# Fitting a nanobody to a HicB-like antitoxin

We begin with a nanobody of 118 residues, lying across a helix and a neighbouring strand of its target, a bacterial protein containing a HicB-like antitoxin domain.

Target: MRYLVIYEPSDDGFGAYVPDLPGCVAVGDTRAEVEQLIREAIALHVADMRASGQPVPPPTTQSELVELQEA

Starting design: QWQLVESGGGLVQAGGSLRLSCTASGFSLKDYVTGWYRQTAGNEREWVAFIYTSGGTNYADSVKGRFTISRDNAKNTVYLQMNSLKPEDTAVYYCAAANVENVDDEHWGQGTPVTVSS

Co-folded model of the target and the binder:
């Protein structure tokens, strides 16, 4: 199961969130740190959904880089 | 035998404080991300706060500035300090722990009820 993670730089660090898992976020000082933190956040949120008997949302969000051409 | 046991719930007046505890036995919380979730009578479930293995924390917007999560590795316990409580904080609070290196290694408690009266 592979969820898309969005990373966003900030003035003094990085943030991450998972579009298919509401509330699944992480913040940290570096991109590498946040990569580890968001994995933990995903594991915890999936564990909670299983504990509550909720279906785990499937990873459906996709991303694409679109190149803009200049004349 | 692994176990997560929540405690510290109860009845409190609005504006009051409670401290919830989540104590693990059979495994060490220092290797787990641990968090609090709450479920209201309408079957609405939401995350409240969690603490990473690194010690970093994250909070839901509805509780920022009022709740503080912390971990005491020597006591194998995660705490949720809840201040300035409101009636909308009324819920059963659940503690959960997960380990990213082993997806089958997840734990949760049976819940501790919190009632905030107006």
């Amino acid at each position: 199961m592979r969820y898309l993670v969005i990373y966003e730089p900030s003035d003094d660090g990085f943030g991450a969130y998972v579009p298919d898992l509401p509330g699944c976020v992480a913040v940290g000082d570096t991109r590498a740190e946040v990569e580890q933190l968001i994995r933990e956040a995903i594991a915890l949120h999936v564990a909670d959904m299983r504990a509550s008997g909720q279906p785990v949302p499937p990873p459906t969000t996709q991303s694409e880089l679109v190149e803009l051409q200049e004349a | 035998q692994w176990q997560l046991v929540e405690s510290g719930g109860g009845l409190v007046q609005a504006g009051g404080s409670l401290r919830l505890s989540c104590t693990a036995s059979g495994f060490s919380l220092k290797d787990y991300v641990t968090g609090w979730y709450r479920q209201t009578a309408g079957n609405e479930r939401e995350w409240v706060a969690f603490i990473y293995t690194s010690g970093g924390t994250n909070y839901a917007d509805s509780v920022k500035g009022r709740f503080t999560i912390s971990r005491d590795n020597a006591k194998n316990t995660v705490y949720l300090q809840m201040n300035s409580l409101k009636p909308e904080d009324t819920a059963v609070y659940y503690c959960a722990a997960a380990n990213v290196e082993n997806v089958d290694d997840e734990h949760w408690g049976q819940g501790t009820p919190v009632t905030v009266s107006s």

Every structure and every verdict on binding here comes from prediction rather than measurement. Numbering runs sequentially along each chain and follows no antibody scheme.

Look first at the helix. The binder's V33, Y37, F50 and A98 gather around target L44, while its Y52, T53 and V100 meet target E40. Further along, binder E106 forms a salt bridge with target R50. On the strand, the backbone of target V25 hydrogen-bonds to binder Y52 and N58.

Each trial makes substitutions in the best binder so far, which we call the template.

## The helix and the strand beside it

With V33K/A97G, the binder is predicted to rank far below the template. V33, in CDR1, rests against target E40 and L44, and A97, in CDR3, just grazes that leucine. The variant has no reliable pose, so we can only infer that a long, charged lysine suits the valine's site poorly, or that glycine loosens the loop.

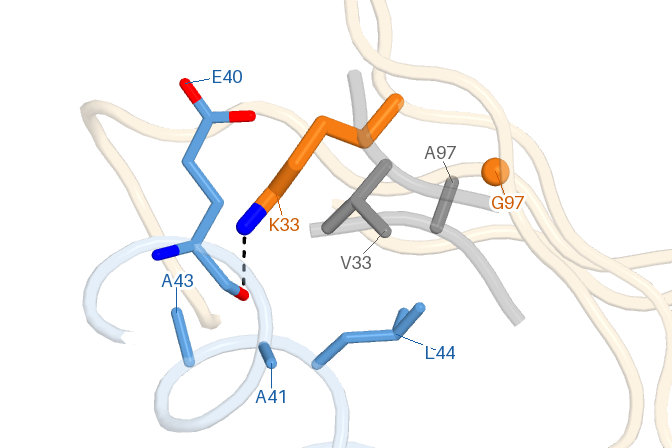
V33K/A97G is shown with old side chains in gray, new ones in orange, and target E40, A41, A43 and L44 in blue. Dashes in these pictures mark polar contacts in a single prediction; the text goes by what most predictions agree on, which may be fewer bonds.

The N58Q/V100A variant probably binds better, according to the prediction. In CDR2, Q58 lies against target V25 where asparagine made a hydrogen bond. In CDR3, the smaller A100 still reaches target R39 and E40, and framework Y37 gains packing against target H45. These modest shifts don't single out a cause, but the pair becomes our template.

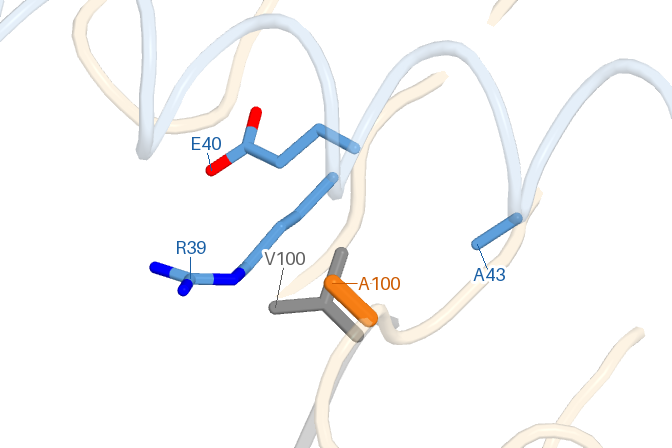
V100A is shown beside target R39, E40 and A43.

The thing to know about T53K/A100Y is that it leaves the predicted interaction about as strong. K53 loses threonine's side-chain hydrogen bond to target E40 but keeps the backbone one. Y100 gives up packing on E40 and adds a hydrogen bond to target R39. Gains and losses may cancel, and the template stays.

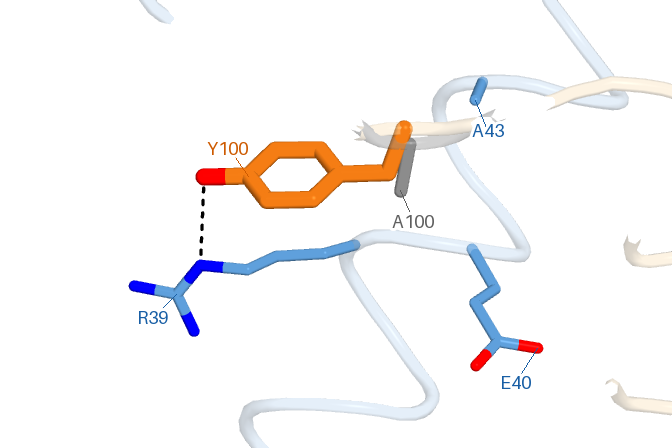
A100Y appears with target R39, E40 and A43.

In the presence of V33N/E106W, modelled binding appears greatly diminished. A polar amide replaces the valine against target L44, and a bulky ring replaces the glutamate paired with target R50. No dependable pose emerges, so either substitution could be responsible.

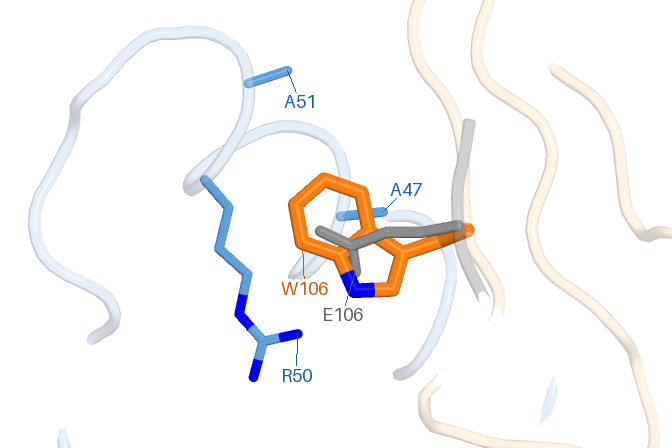
E106W is laid onto the earlier design's pose, near target A47, R50 and A51.

With G35R/S54R, the binder likely falls far below the template in predicted binding. G35 only brushes target L44, as S54 does target L37, and the variant cannot be placed with confidence. Light contact need not mean spare room: an arginine replacing glycine may well crowd the interface.

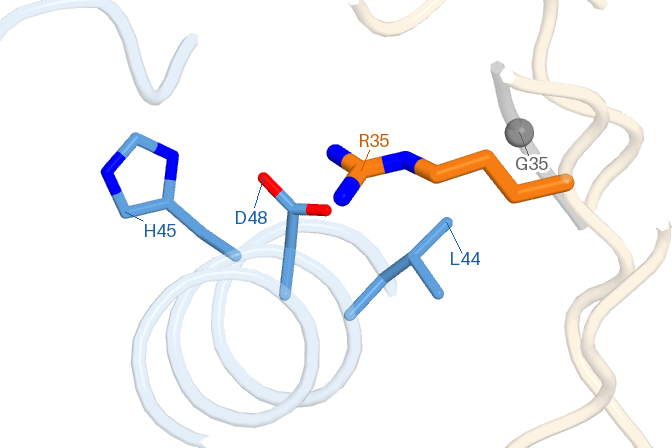
G35R is drawn with target L44, H45 and D48.

The F50T/Y52L variant is expected to bind far worse. In the template, these CDR2 rings cover much of the helix, F50 on target A41, L44 and H45, and Y52 on target L37 and E40. Shrinking both leaves no convincing pose, plausibly because the shorter side chains cover too little.

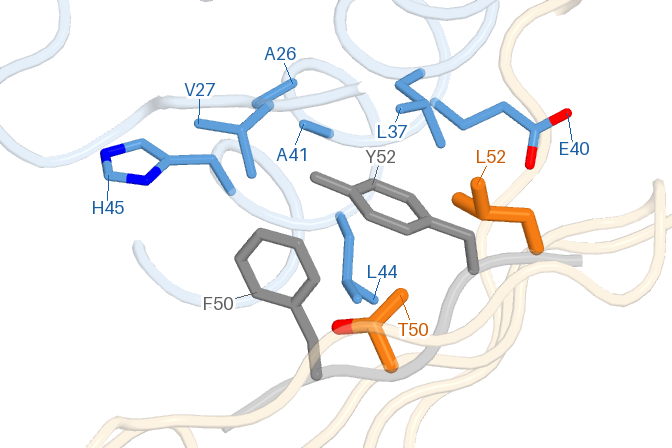
F50T/Y52L is shown among target L37, E40, A41, L44 and H45.

What to know about A98Y/V103E is that it sharply weakens the computed interaction. A98 sits against target A43 and L44, while the backbone of V103 hydrogen-bonds to target R50. We have no trustworthy pose for the variant, but tyrosine may simply be too large for the alanine's place.

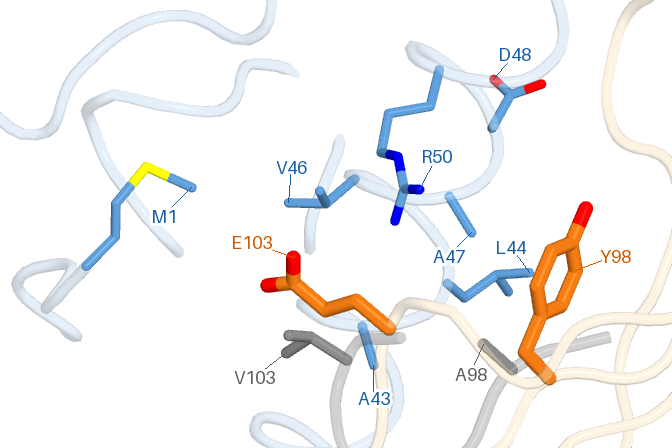
A98Y/V103E appears near target A43, L44, A47 and R50.

## Where CDR2 and CDR3 meet the target

In the presence of F50R/E106A, predicted binding appears greatly enhanced. The binder's new R50 still packs against target A41 and L44, and adds a hydrogen bond to the backbone of target V25. Arginine seems suited to both jobs, with a hydrocarbon stem for the helix and a polar tip for the strand.

Meanwhile, A106 loses the salt bridge to target R50, but binder D104 takes it over. Binder W108 gains contact with target D48, and binder Y37 lets go of target H45. We can't divide the credit, and both substitutions enter the template.

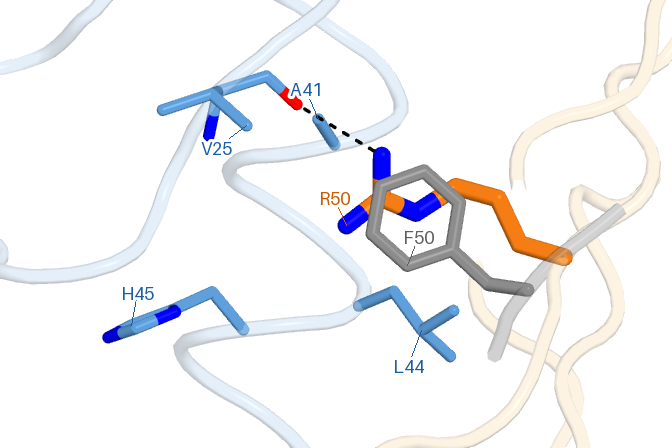
F50R is shown with target V25, A41, L44 and H45.

With V33K/T53R, the binder is computed to rank far below this template. Both original residues touch target E40, so positive charges might look attractive, yet no credible pose results. Lysine at 53 was tolerated earlier, which casts more suspicion on position 33.

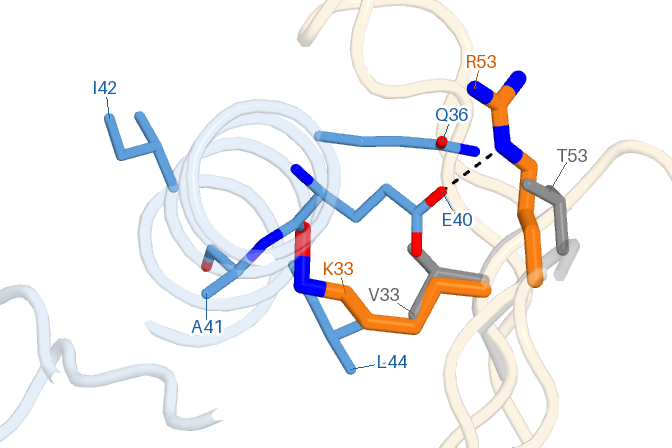
V33K/T53R is drawn beside target Q36, E40 and L44.

The T53S/D104T variant probably binds about equally, by prediction. Serine keeps both hydrogen bonds to target E40, though not the packing, while T104 loses the salt bridge and hardly reaches target R50. That bridge therefore looks dispensable here. We keep the template.

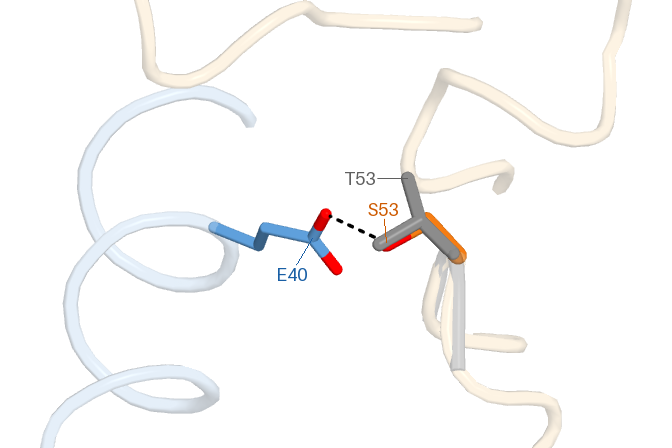
T53S is shown next to target E40.

The point about T34F/V103D is that it weakens the modelled interaction. Binder position 34 only skims target L44, before and after. D103 keeps the backbone hydrogen bond to target R50 and trades packing for a salt bridge. Perhaps nonpolar contact is worth more here, or perhaps phenylalanine disturbs CDR1 from within.

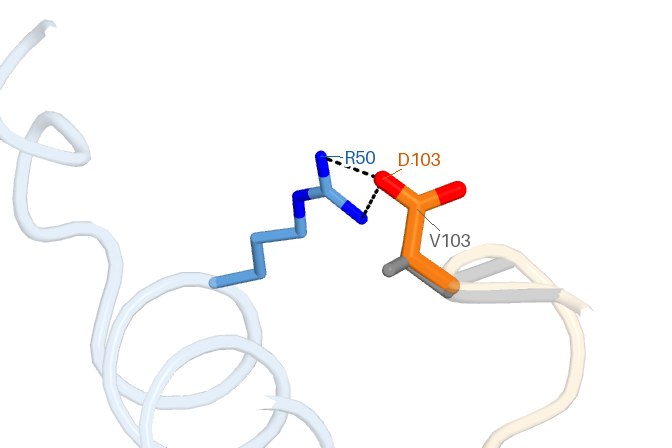
V103D appears alongside target R50.

In the presence of Y52V/A100T, computed binding appears much reduced. V52 still touches target L37 and E40, but T100 loses target R39. Binder Q58 moves its hydrogen bond from the backbone of target V25 to V27, and binder W108 leaves target A47 and D48. Such scattered changes suggest that the binder shifts, possibly for want of the tyrosine ring.

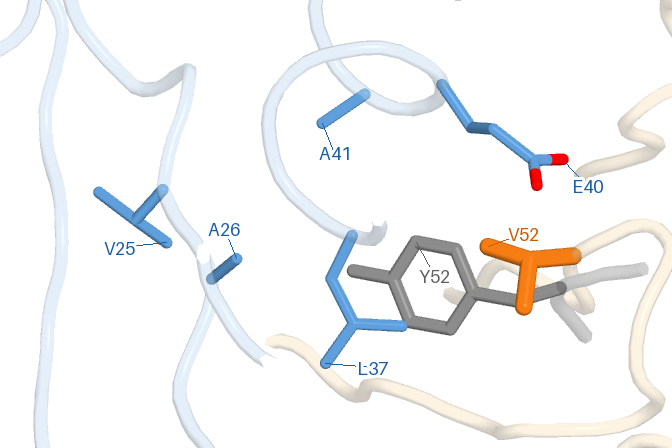
Y52V is shown with target V25, L37, E40 and A41.

With T53D/D104N, the binder likely ranks alongside the template in predicted binding. D53 retains only the backbone hydrogen bond to target E40, and N104 replaces the salt bridge to target R50 with a hydrogen bond. In the binder's framework, Y37 and R45 gain contacts as W108 loses some. Even an acid is tolerated beside E40, suggesting that the backbone bond matters more than the side chain. The template is unchanged.

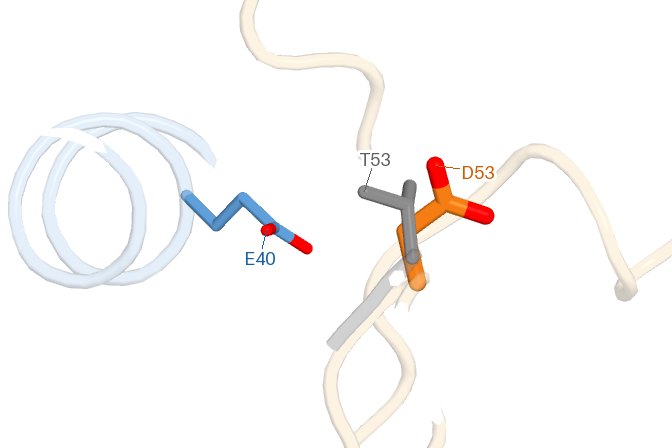
T53D is drawn beside target E40.

The T53A/Q58I variant is predicted to bind worse. A53 keeps its backbone bond to target E40. I58 still lies against target A26 and V27, but cannot make the hydrogen bond to the V25 backbone that glutamine makes in this template. Given the tolerance at 53, that loss is the likelier cause, although binder W108 also slips off target A47 and D48.

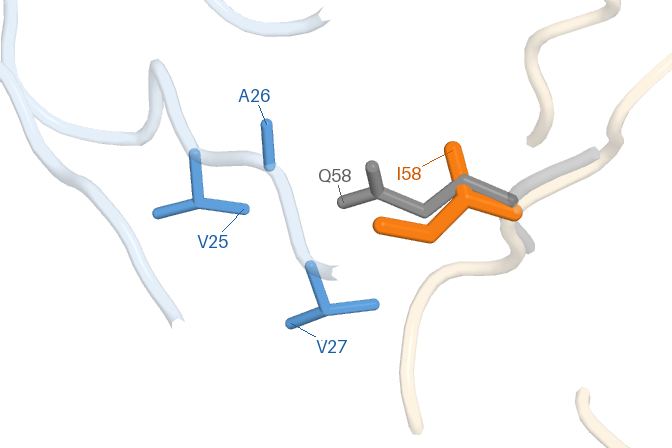
Q58I appears with target V25, A26 and V27.

## The ends and middle of the helix

The thing to know about S54N/V103L is that it strengthens the predicted interaction. Where serine merely grazed target L37, N54 hydrogen-bonds to target E33. L103 keeps the backbone bond to target R50 and moves its packing to target A43, a natural partner for a nonpolar side chain. Binder E101 also gains a salt bridge with target R39. Any of these may help, and we carry both substitutions forward.

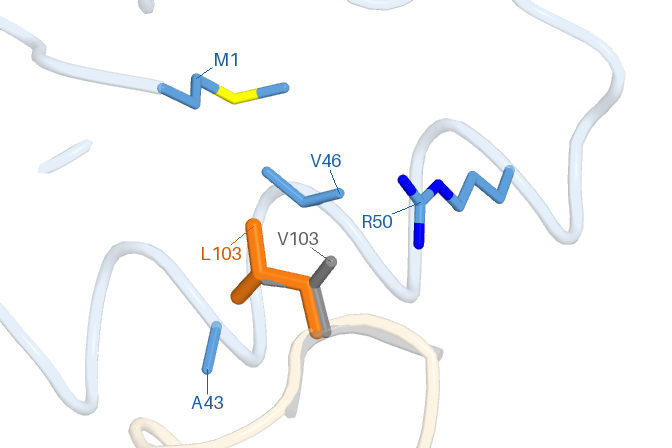
V103L is shown among target M1, A43, V46 and R50.

In the presence of V33L/T53N, modelled binding appears severely diminished. Both positions face target E40, and the variant finds no reliable pose. Leucine preserves valine's nonpolar character, so if position 33 is responsible, size and shape presumably matter too in the space beside target L44.

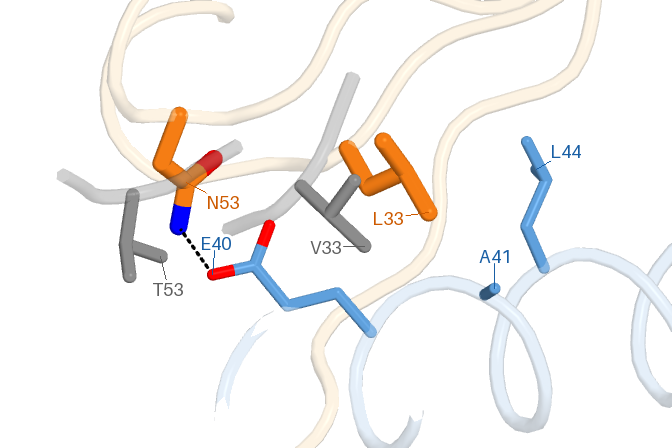
V33L/T53N is drawn with target E40, A41 and L44.

With V33N/R50Y, the binder is expected to rank far below the template. N33 hydrogen-bonds to the backbone of target E40 but loses target L44. Y50 packs along the helix and bonds to target H45, giving up the bond to target V25. The bridge from binder E101 to target R39 also goes. The new hydrogen bonds apparently don't repay those losses.

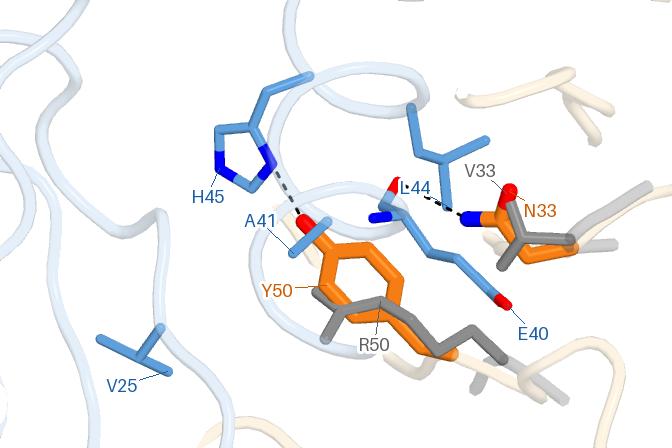
V33N/R50Y appears with target V25, E40, L44 and H45.

The G35V/L103W variant probably binds far worse, the prediction says. Locally, contact grows: V35 presses on target L44, and W103 spreads over target M1, Y3, I42, A43 and V46. But the backbone bond to target R50 disappears, binder R50 and Q58 both lose their bonds to target V25, and binder E101 loses its salt bridge. The added bulk may lever the binder away from its polar anchors.

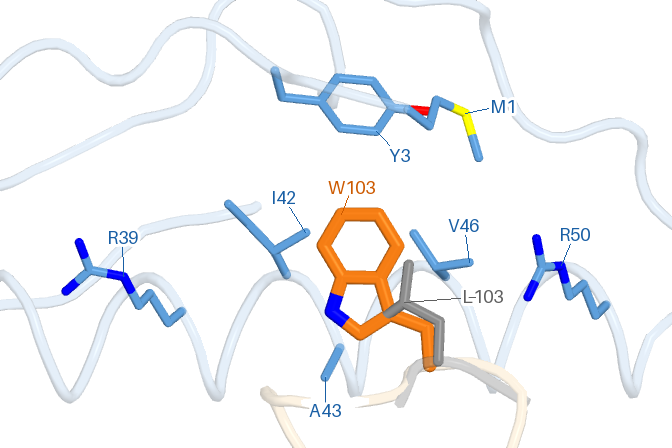
L103W is shown amid target M1, Y3, I42, A43, V46 and R50.

What to know about Y52L/D104P is that it greatly weakens the computed interaction. The ring against target L37 and E40 is removed, along with the charge paired with target R50, and no dependable pose remains. Other replacements at 104 were tolerated, which points toward Y52, though proline could also distort CDR3.

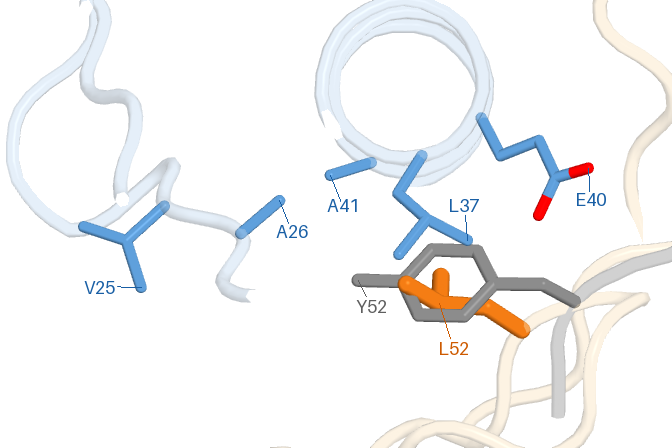
Y52L is drawn near target V25, L37, E40 and A41.

## The interface as a whole

The best design carries F50R/S54N/N58Q/V100A/V103L/E106A. It is predicted to bind far better than the starting design, and its interface is modelled with confidence.

Final design: QWQLVESGGGLVQAGGSLRLSCTASGFSLKDYVTGWYRQTAGNEREWVARIYTNGGTQYADSVKGRFTISRDNAKNTVYLQMNSLKPEDTAVYYCAAANAENLDDAHWGQGTPVTVSS

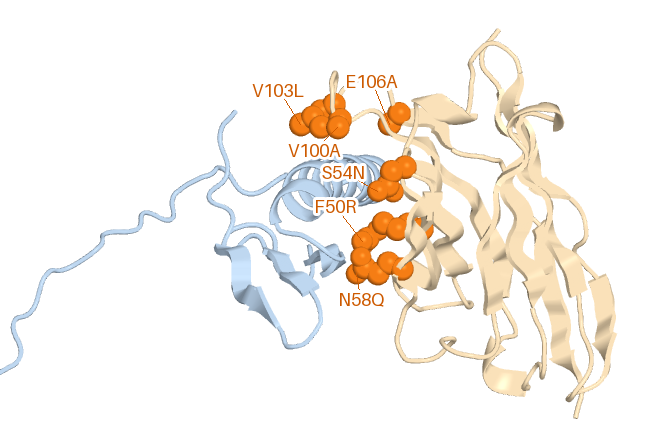
The whole final complex is shown with the target in pale blue, the binder in pale orange, and the side chains that differ from the start as orange spheres.

So what does this target want? Substitutions came in pairs, so the preferences of single positions are inferences. Around target A43 and L44, the predictions favor compact binder residues: valine at 33, glycine at 35 and alanine at 98. They also favor keeping the binder's Y52 ring against target L37 and E40, while framework Y37 and W108 cover the helix further along.

At the strand, they favor long hydrogen-bond donors, binder R50 and Q58, reaching the backbone of target V25. Toward the edges, they favor a polar N54 for target E33, a small A100 and an acidic E101 by target R39, and a moderately sized, nonpolar L103 on target A43. Binder position 53 accepts varied side chains while its backbone holds target E40, and 104 can do without its charge.

They disfavor replacing binder V33, shrinking Y52, and adding bulk at 35 or 98. Above all, be wary of extra contact that comes at the cost of the hydrogen bonds to the target's strand.